# Substitutions in a minibinder against a Sel1 repeat protein

The target was a Sel1 repeat family protein from Pseudomonadota.

Target sequence: MSLVSDTESENNEIKKAIDIVSQAFSDKDYGTALTLLKPLADLGIGEALGMLGLAYKTGSGVEPDGIKAVELLQKAVELGDVLAARNLALLYQFGMSNVEQNSEASKKYHQIAQKMGAKYGEFD

Starting binder sequence: SSPLLLADPEGREEAMRIIAKVARRELRNGRDPDEVRELLADSLSDFFTPEEAEEIYARAFAA

All structures and binding effects were computed rather than measured.

## Round 1: L4I/L5R

Should L4I/L5R be made, the prediction ran, recognition of the target would continue essentially unaltered. In the binder's N-terminal loop, I4 grazed target T32, while R5 lost the packing that L5 had made there. The starting design remained the parent.

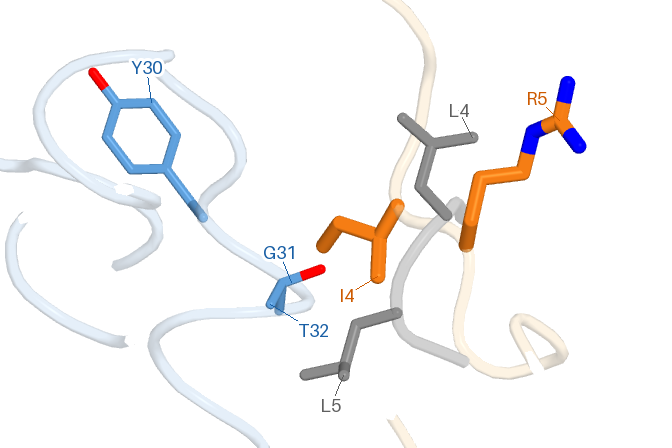
L4I/L5R near target Y30, G31 and T32, with the old side chains (gray) overlaid on the new (orange) and target residues in blue. Throughout, dashed lines are the polar contacts of just the one model drawn; some don't hold up in repeat predictions, and the text doesn't count them.

## Round 2: K21R/S43P

Consider K21R/S43P, which worsened predicted binding and was dropped. In helix 1, R21 formed a salt bridge with target E13 but gave up lysine's hydrogen bond to S9 and its contact with E10. In helix 2, P43 lost serine's hydrogen bond to target D42. Either loss may have mattered, as may proline's tendency to distort helices.

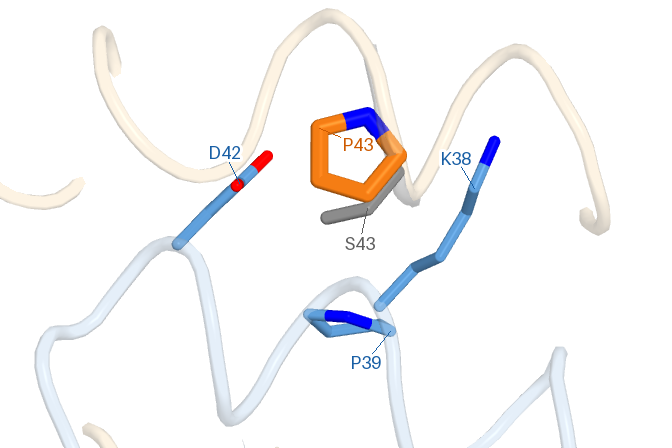
S43P beside target K38, P39 and D42.

## Round 3: R28F/F48L

Next to the parent, R28F/F48L was predicted to bind far worse and was discarded. Binder R28 had formed a salt bridge with target E10, and F48 had rested on target T35. The variant could not be placed reliably, so blaming the missing charge or the missing ring was only inference.

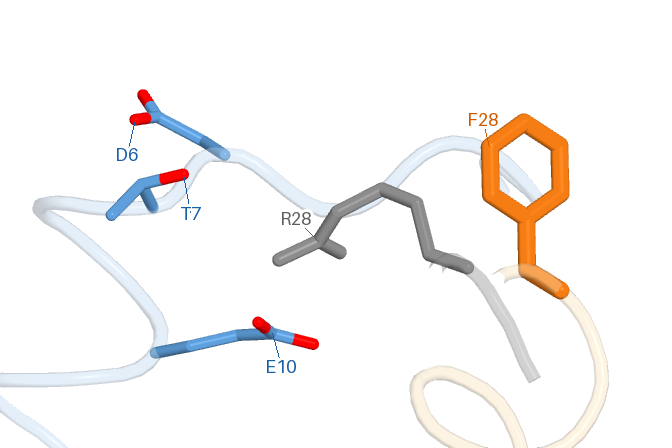
R28F with target D6, T7 and E10.

## Round 4: L40I/F47E/F48Y

In the modelled complex, L40I/F47E/F48Y was a strongly affinity-reducing change, and the parent stood. I40 lost leucine's hold on target P39 and L43. E47 kept only T35 of the target patch that F47 had covered (L34, T35 and K38), and Y48 merely brushed T35. Thinner hydrophobic packing was the likely cause, though no single substitution could be blamed.

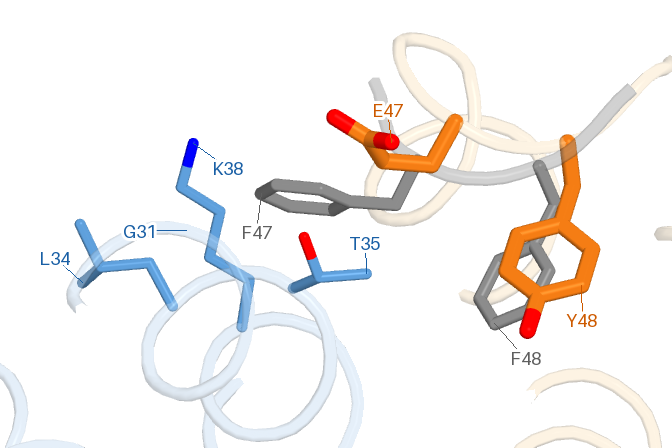
F47E/F48Y against target G31, L34, T35 and K38.

## Round 5: I18E/S43A/F47Y

The I18E/S43A/F47Y substitutions severely compromised predicted affinity and were rejected. No trustworthy pose emerged, leaving only the parent's contacts as a guide. Binder I18 had lain on target A17 and L36, a nonpolar surface where a charge would probably be costly. A43 lacked the hydroxyl that had bonded to target D42, while Y47 added one to a packed ring.

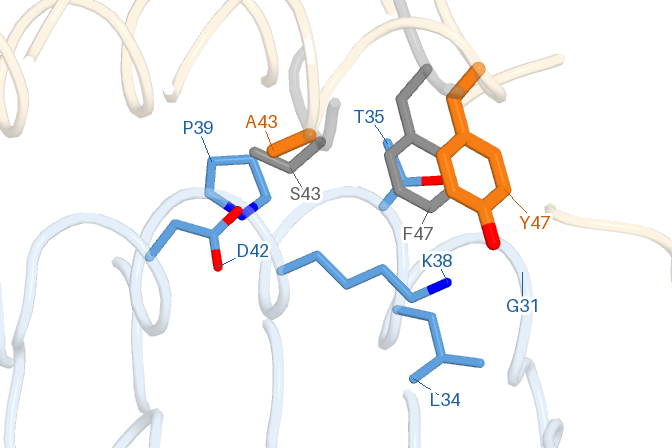
S43A/F47Y near target L34, T35, K38, P39 and D42.

## Round 6: R17H/V36I

Were R17H/V36I made, recognition of the target would be expected to improve. Binder R17, in helix 1, had held its positive charge close to target K16, whereas the shorter, mostly neutral histidine only skimmed target E13. Relief of repulsion was a plausible explanation. Neither V36 nor I36 steadily contacted the target, but an effect within helix 2 could not be excluded. This variant became the parent.

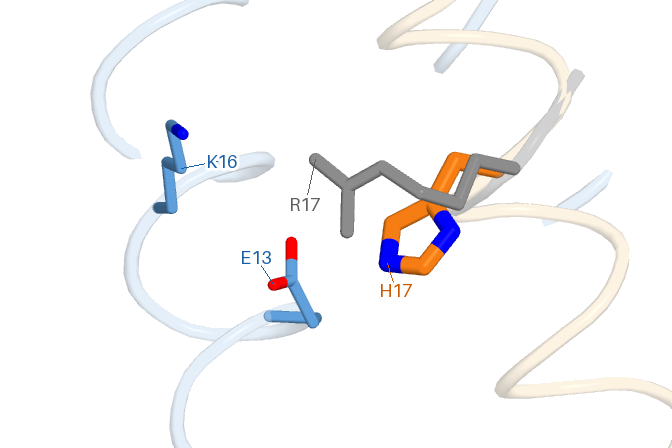
R17H beside target E13 and K16.

## Round 7: L5E/L39K/F47V

Consider L5E/L39K/F47V, which greatly worsened computed binding and was set aside. Binder L5 had covered target T32 and L36, but E5 only grazed G31. V47 reached target T35 alone, losing L34 and K38, while K39 stayed as marginal to target D42 as leucine had been. A new salt bridge from binder D46 to target K38 apparently could not offset the lost packing.

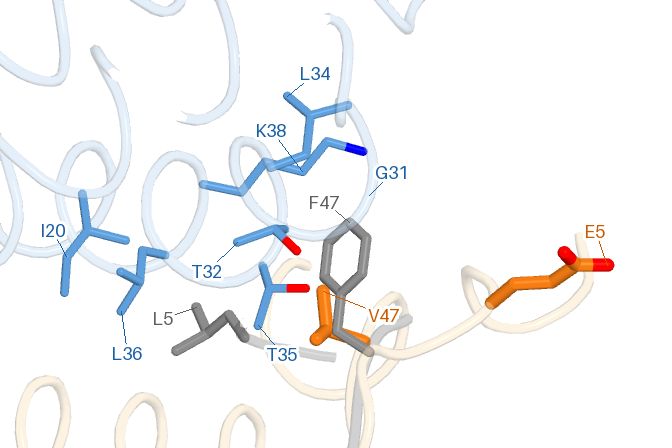
L5E/F47V with target G31, T32, L34, T35, L36 and K38.

## Round 8: E14G/K21R/L44I

Next to the parent, E14G/K21R/L44I bound far worse in the prediction and was not kept. G14 lost the packing and salt bridge with target K16, and I44 retained little of leucine's contact with target P39. R21 kept the hydrogen bond to target S9 and traded E10 for a salt bridge with E13. Looser packing, or a helix destabilized by glycine, might have explained the decline.

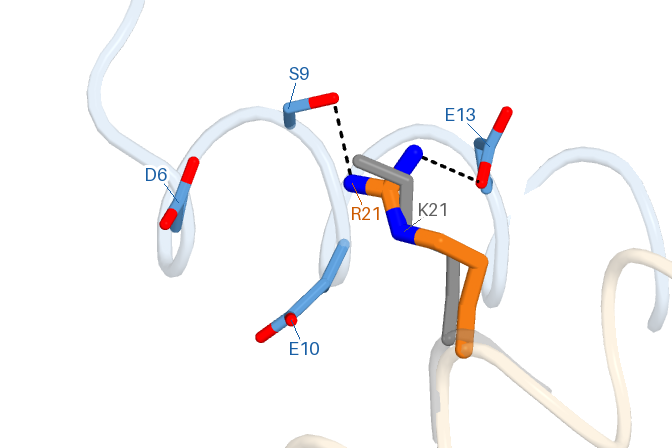
K21R among target D6, S9, E10 and E13.

## Round 9: E14D/F47V

For the modelled complex, E14D/F47V was an affinity-reducing change, so the parent stayed. D14 kept its charge but no longer reached target K16. V47 again left target L34 and K38 uncovered, and binder F48 slipped off target T35. Valine seemed too small to replace the ring, although its effect was not isolated.

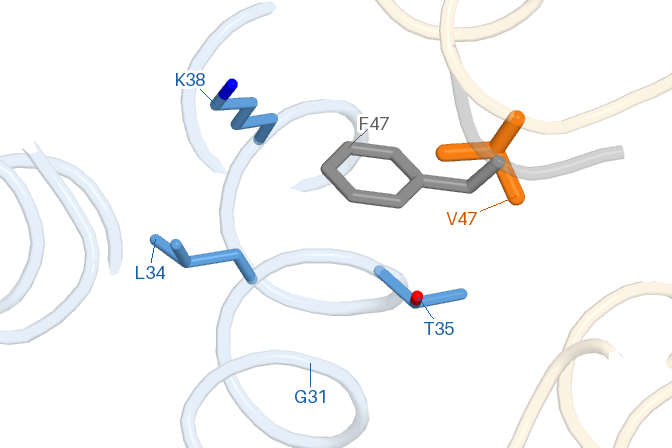
F47V facing target G31, L34, T35 and K38.

## Round 10: E14Q/L44G

The E14Q/L44G pair sharply compromised computed affinity and was discarded. Neutral Q14 made only glancing contact with target K16. G44 had no side chain to lay on target P39, and binder L40 also lost target P39 and L43. Glycine may thus have unsettled the neighboring turn of helix 2 as well as leaving a gap.

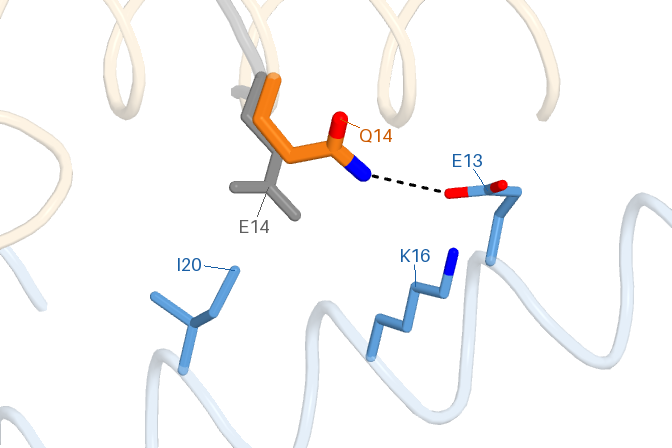
E14Q near target E13, K16 and I20.

## Round 11: L5R/L6F/R24K

Should L5R/L6F/R24K be made, recognition was predicted to stay much the same. R5 gave up most of leucine's contact with target T32 and L36, but F6 spread over T32, T35 and L36, perhaps compensating. K24, like the arginine before it, hardly met target E10. The parent was retained.

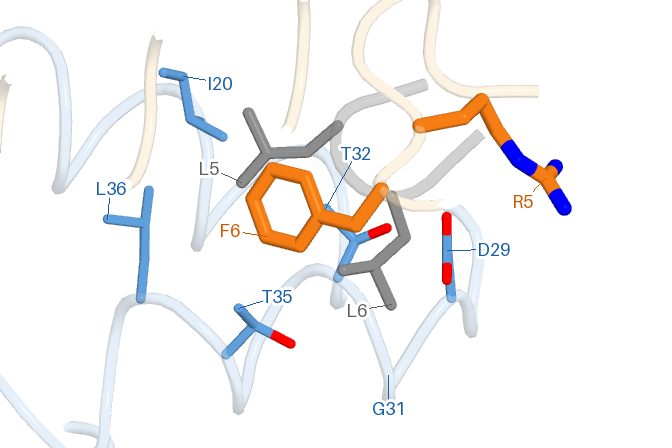
L5R/L6F with target D29, G31, T32, T35 and L36.

## Round 12: S1K/F47Q

Consider S1K/F47Q, which weakened predicted binding and was dropped. K1 lost only a faint contact with target D27, whereas Q47 lost target L34 and K38 and kept T35. Replacing the broad nonpolar ring with a flexible amide therefore looked the likelier cause.

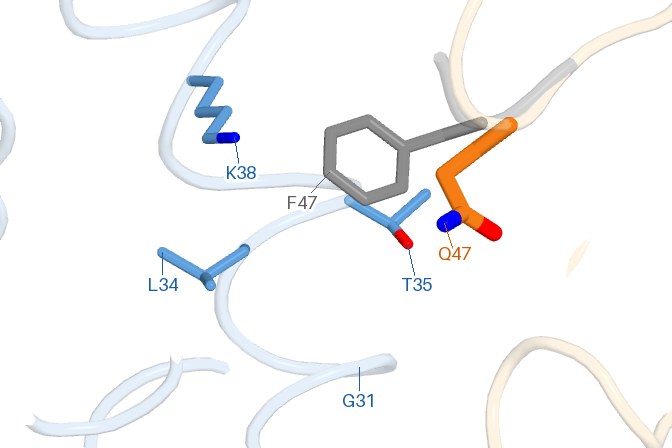
F47Q against target G31, L34, T35 and K38.

## Round 13: S2N/E14L

Next to the parent, S2N/E14L was predicted to bind about equally well and was not adopted. N2 lost a slight contact with target D29, and L14 exchanged the salt bridge to target K16 for packing on I20. That bridge thus appeared dispensable, at least when a hydrophobic contact replaced it, which cautioned against blaming earlier declines on its loss alone.

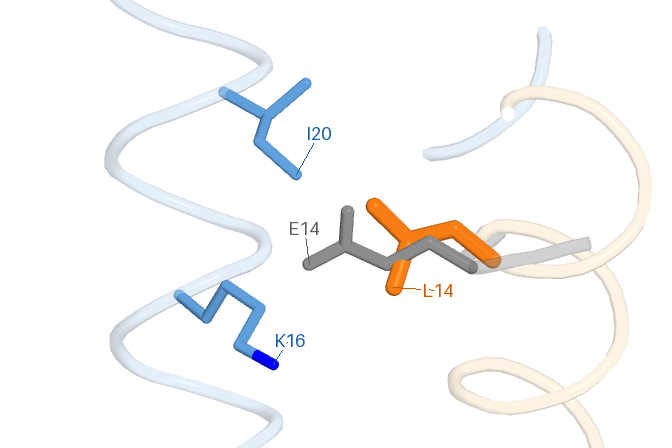
E14L beside target K16 and I20.

## Round 14: L4I/L5R/L6A

In the computed complex, L4I/L5R/L6A was an affinity-enhancing change, and it became the parent. I4 settled on target I20, whereas L4 had lacked a steady partner. R5 traded packing on target T32 and L36 for a salt bridge with D29. A6 left target G31, kept T35, and gained both packing and a backbone hydrogen bond with T32.

L4I/L5R alone had been neutral in round 1, so the small alanine may have let the loop sit differently and engage all three residues. The parent had changed in between, however, and L6A was never tried alone.

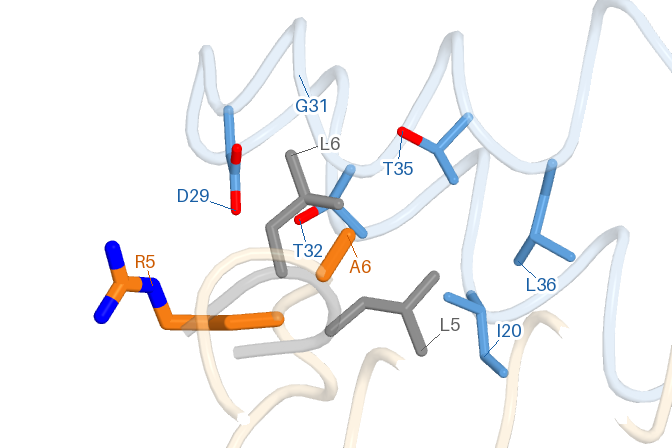
L5R/L6A near target I20, D29, T32, T35 and L36.

## Round 15: L44I/F47W

The L44I/F47W substitutions heavily compromised predicted affinity and were rejected. I44 still lay on target P39, while W47 kept target L34 and T35 but exchanged K38 for G31. These modest shifts did not readily explain so large a decline.

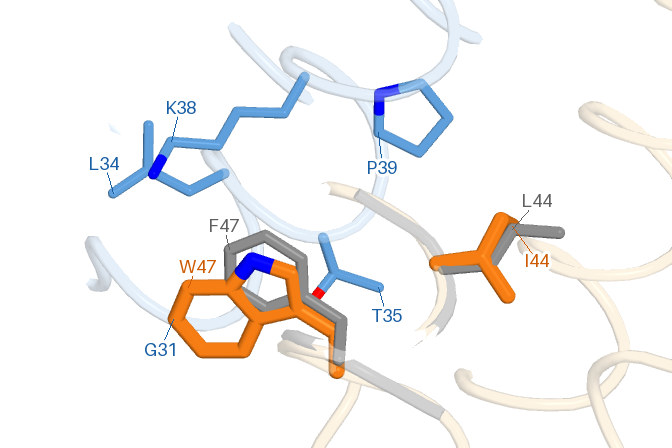
L44I/F47W with target G31, L34, T35, K38 and P39.

## Round 16: L40I/L44A

Were L40I/L44A made, recognition would be expected to deteriorate greatly, so the parent stood. Both leucines had rested on target P39, and L40 on target L43 too, but neither replacement made steady contact. Binder R25 and E26 also lost target I14 and L43, respectively, suggesting that the leucines helped seat both helices.

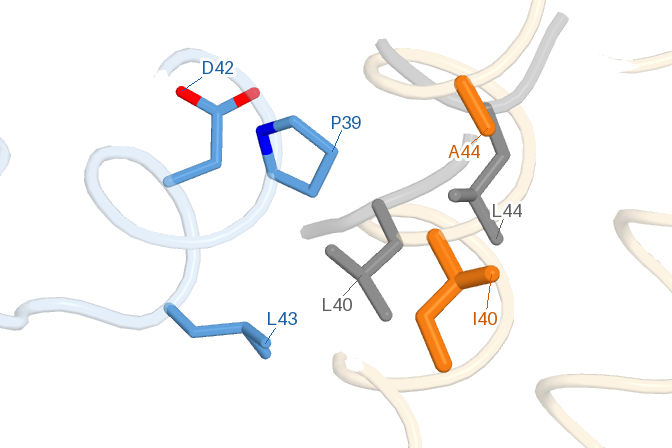
L40I/L44A facing target P39, D42 and L43.

## What the target wants from a binder

The best design came from round 14 and carried L4I/L5R/L6A/R17H/V36I. It was predicted to bind far better than the start, with a confidently modelled interface.

Final binder sequence: SSPIRAADPEGREEAMHIIAKVARRELRNGRDPDEIRELLADSLSDFFTPEEAEEIYARAFAA

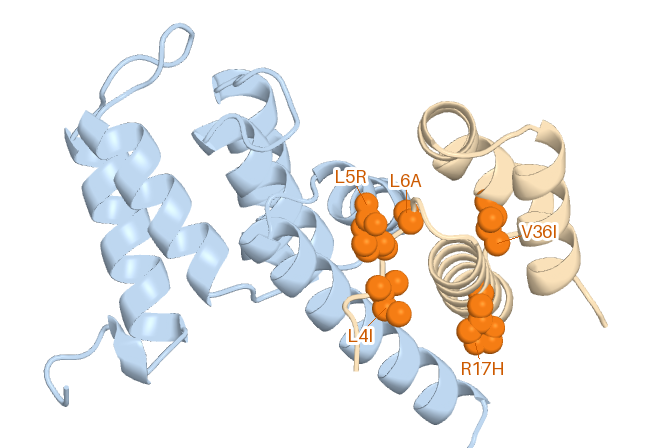
The final complex, with the target pale blue, the binder pale orange and the substituted side chains as orange spheres.

The predictions favored a hydrophobic center spanning both helices. In helix 1, binder A15, I18, I19 and V22 covered target I14, A17, L36, P39, L40, L43 and I45, though of the four only I18 was varied. In helix 2, they favored leucines at 40 and 44 over target P39, and phenylalanine at 47 across target L34, T35 and K38, with binder F48 alongside. Every variant altering 40, 44 or 47 fared worse, always with several substitutions at once.

Around that center, the favored design paired binder K21 with target S9, R28 with target E10, and S43 with target D42. Its loop combined a nonpolar residue at 4, a positive one at 5 and a small one at 6, while position 14 appeared to accept glutamate or leucine.

The predictions argued against a positive charge beside target K16, charges in the hydrophobic center, glycine or proline in the helices, and even conservative replacements for binder L40, L44 and F47.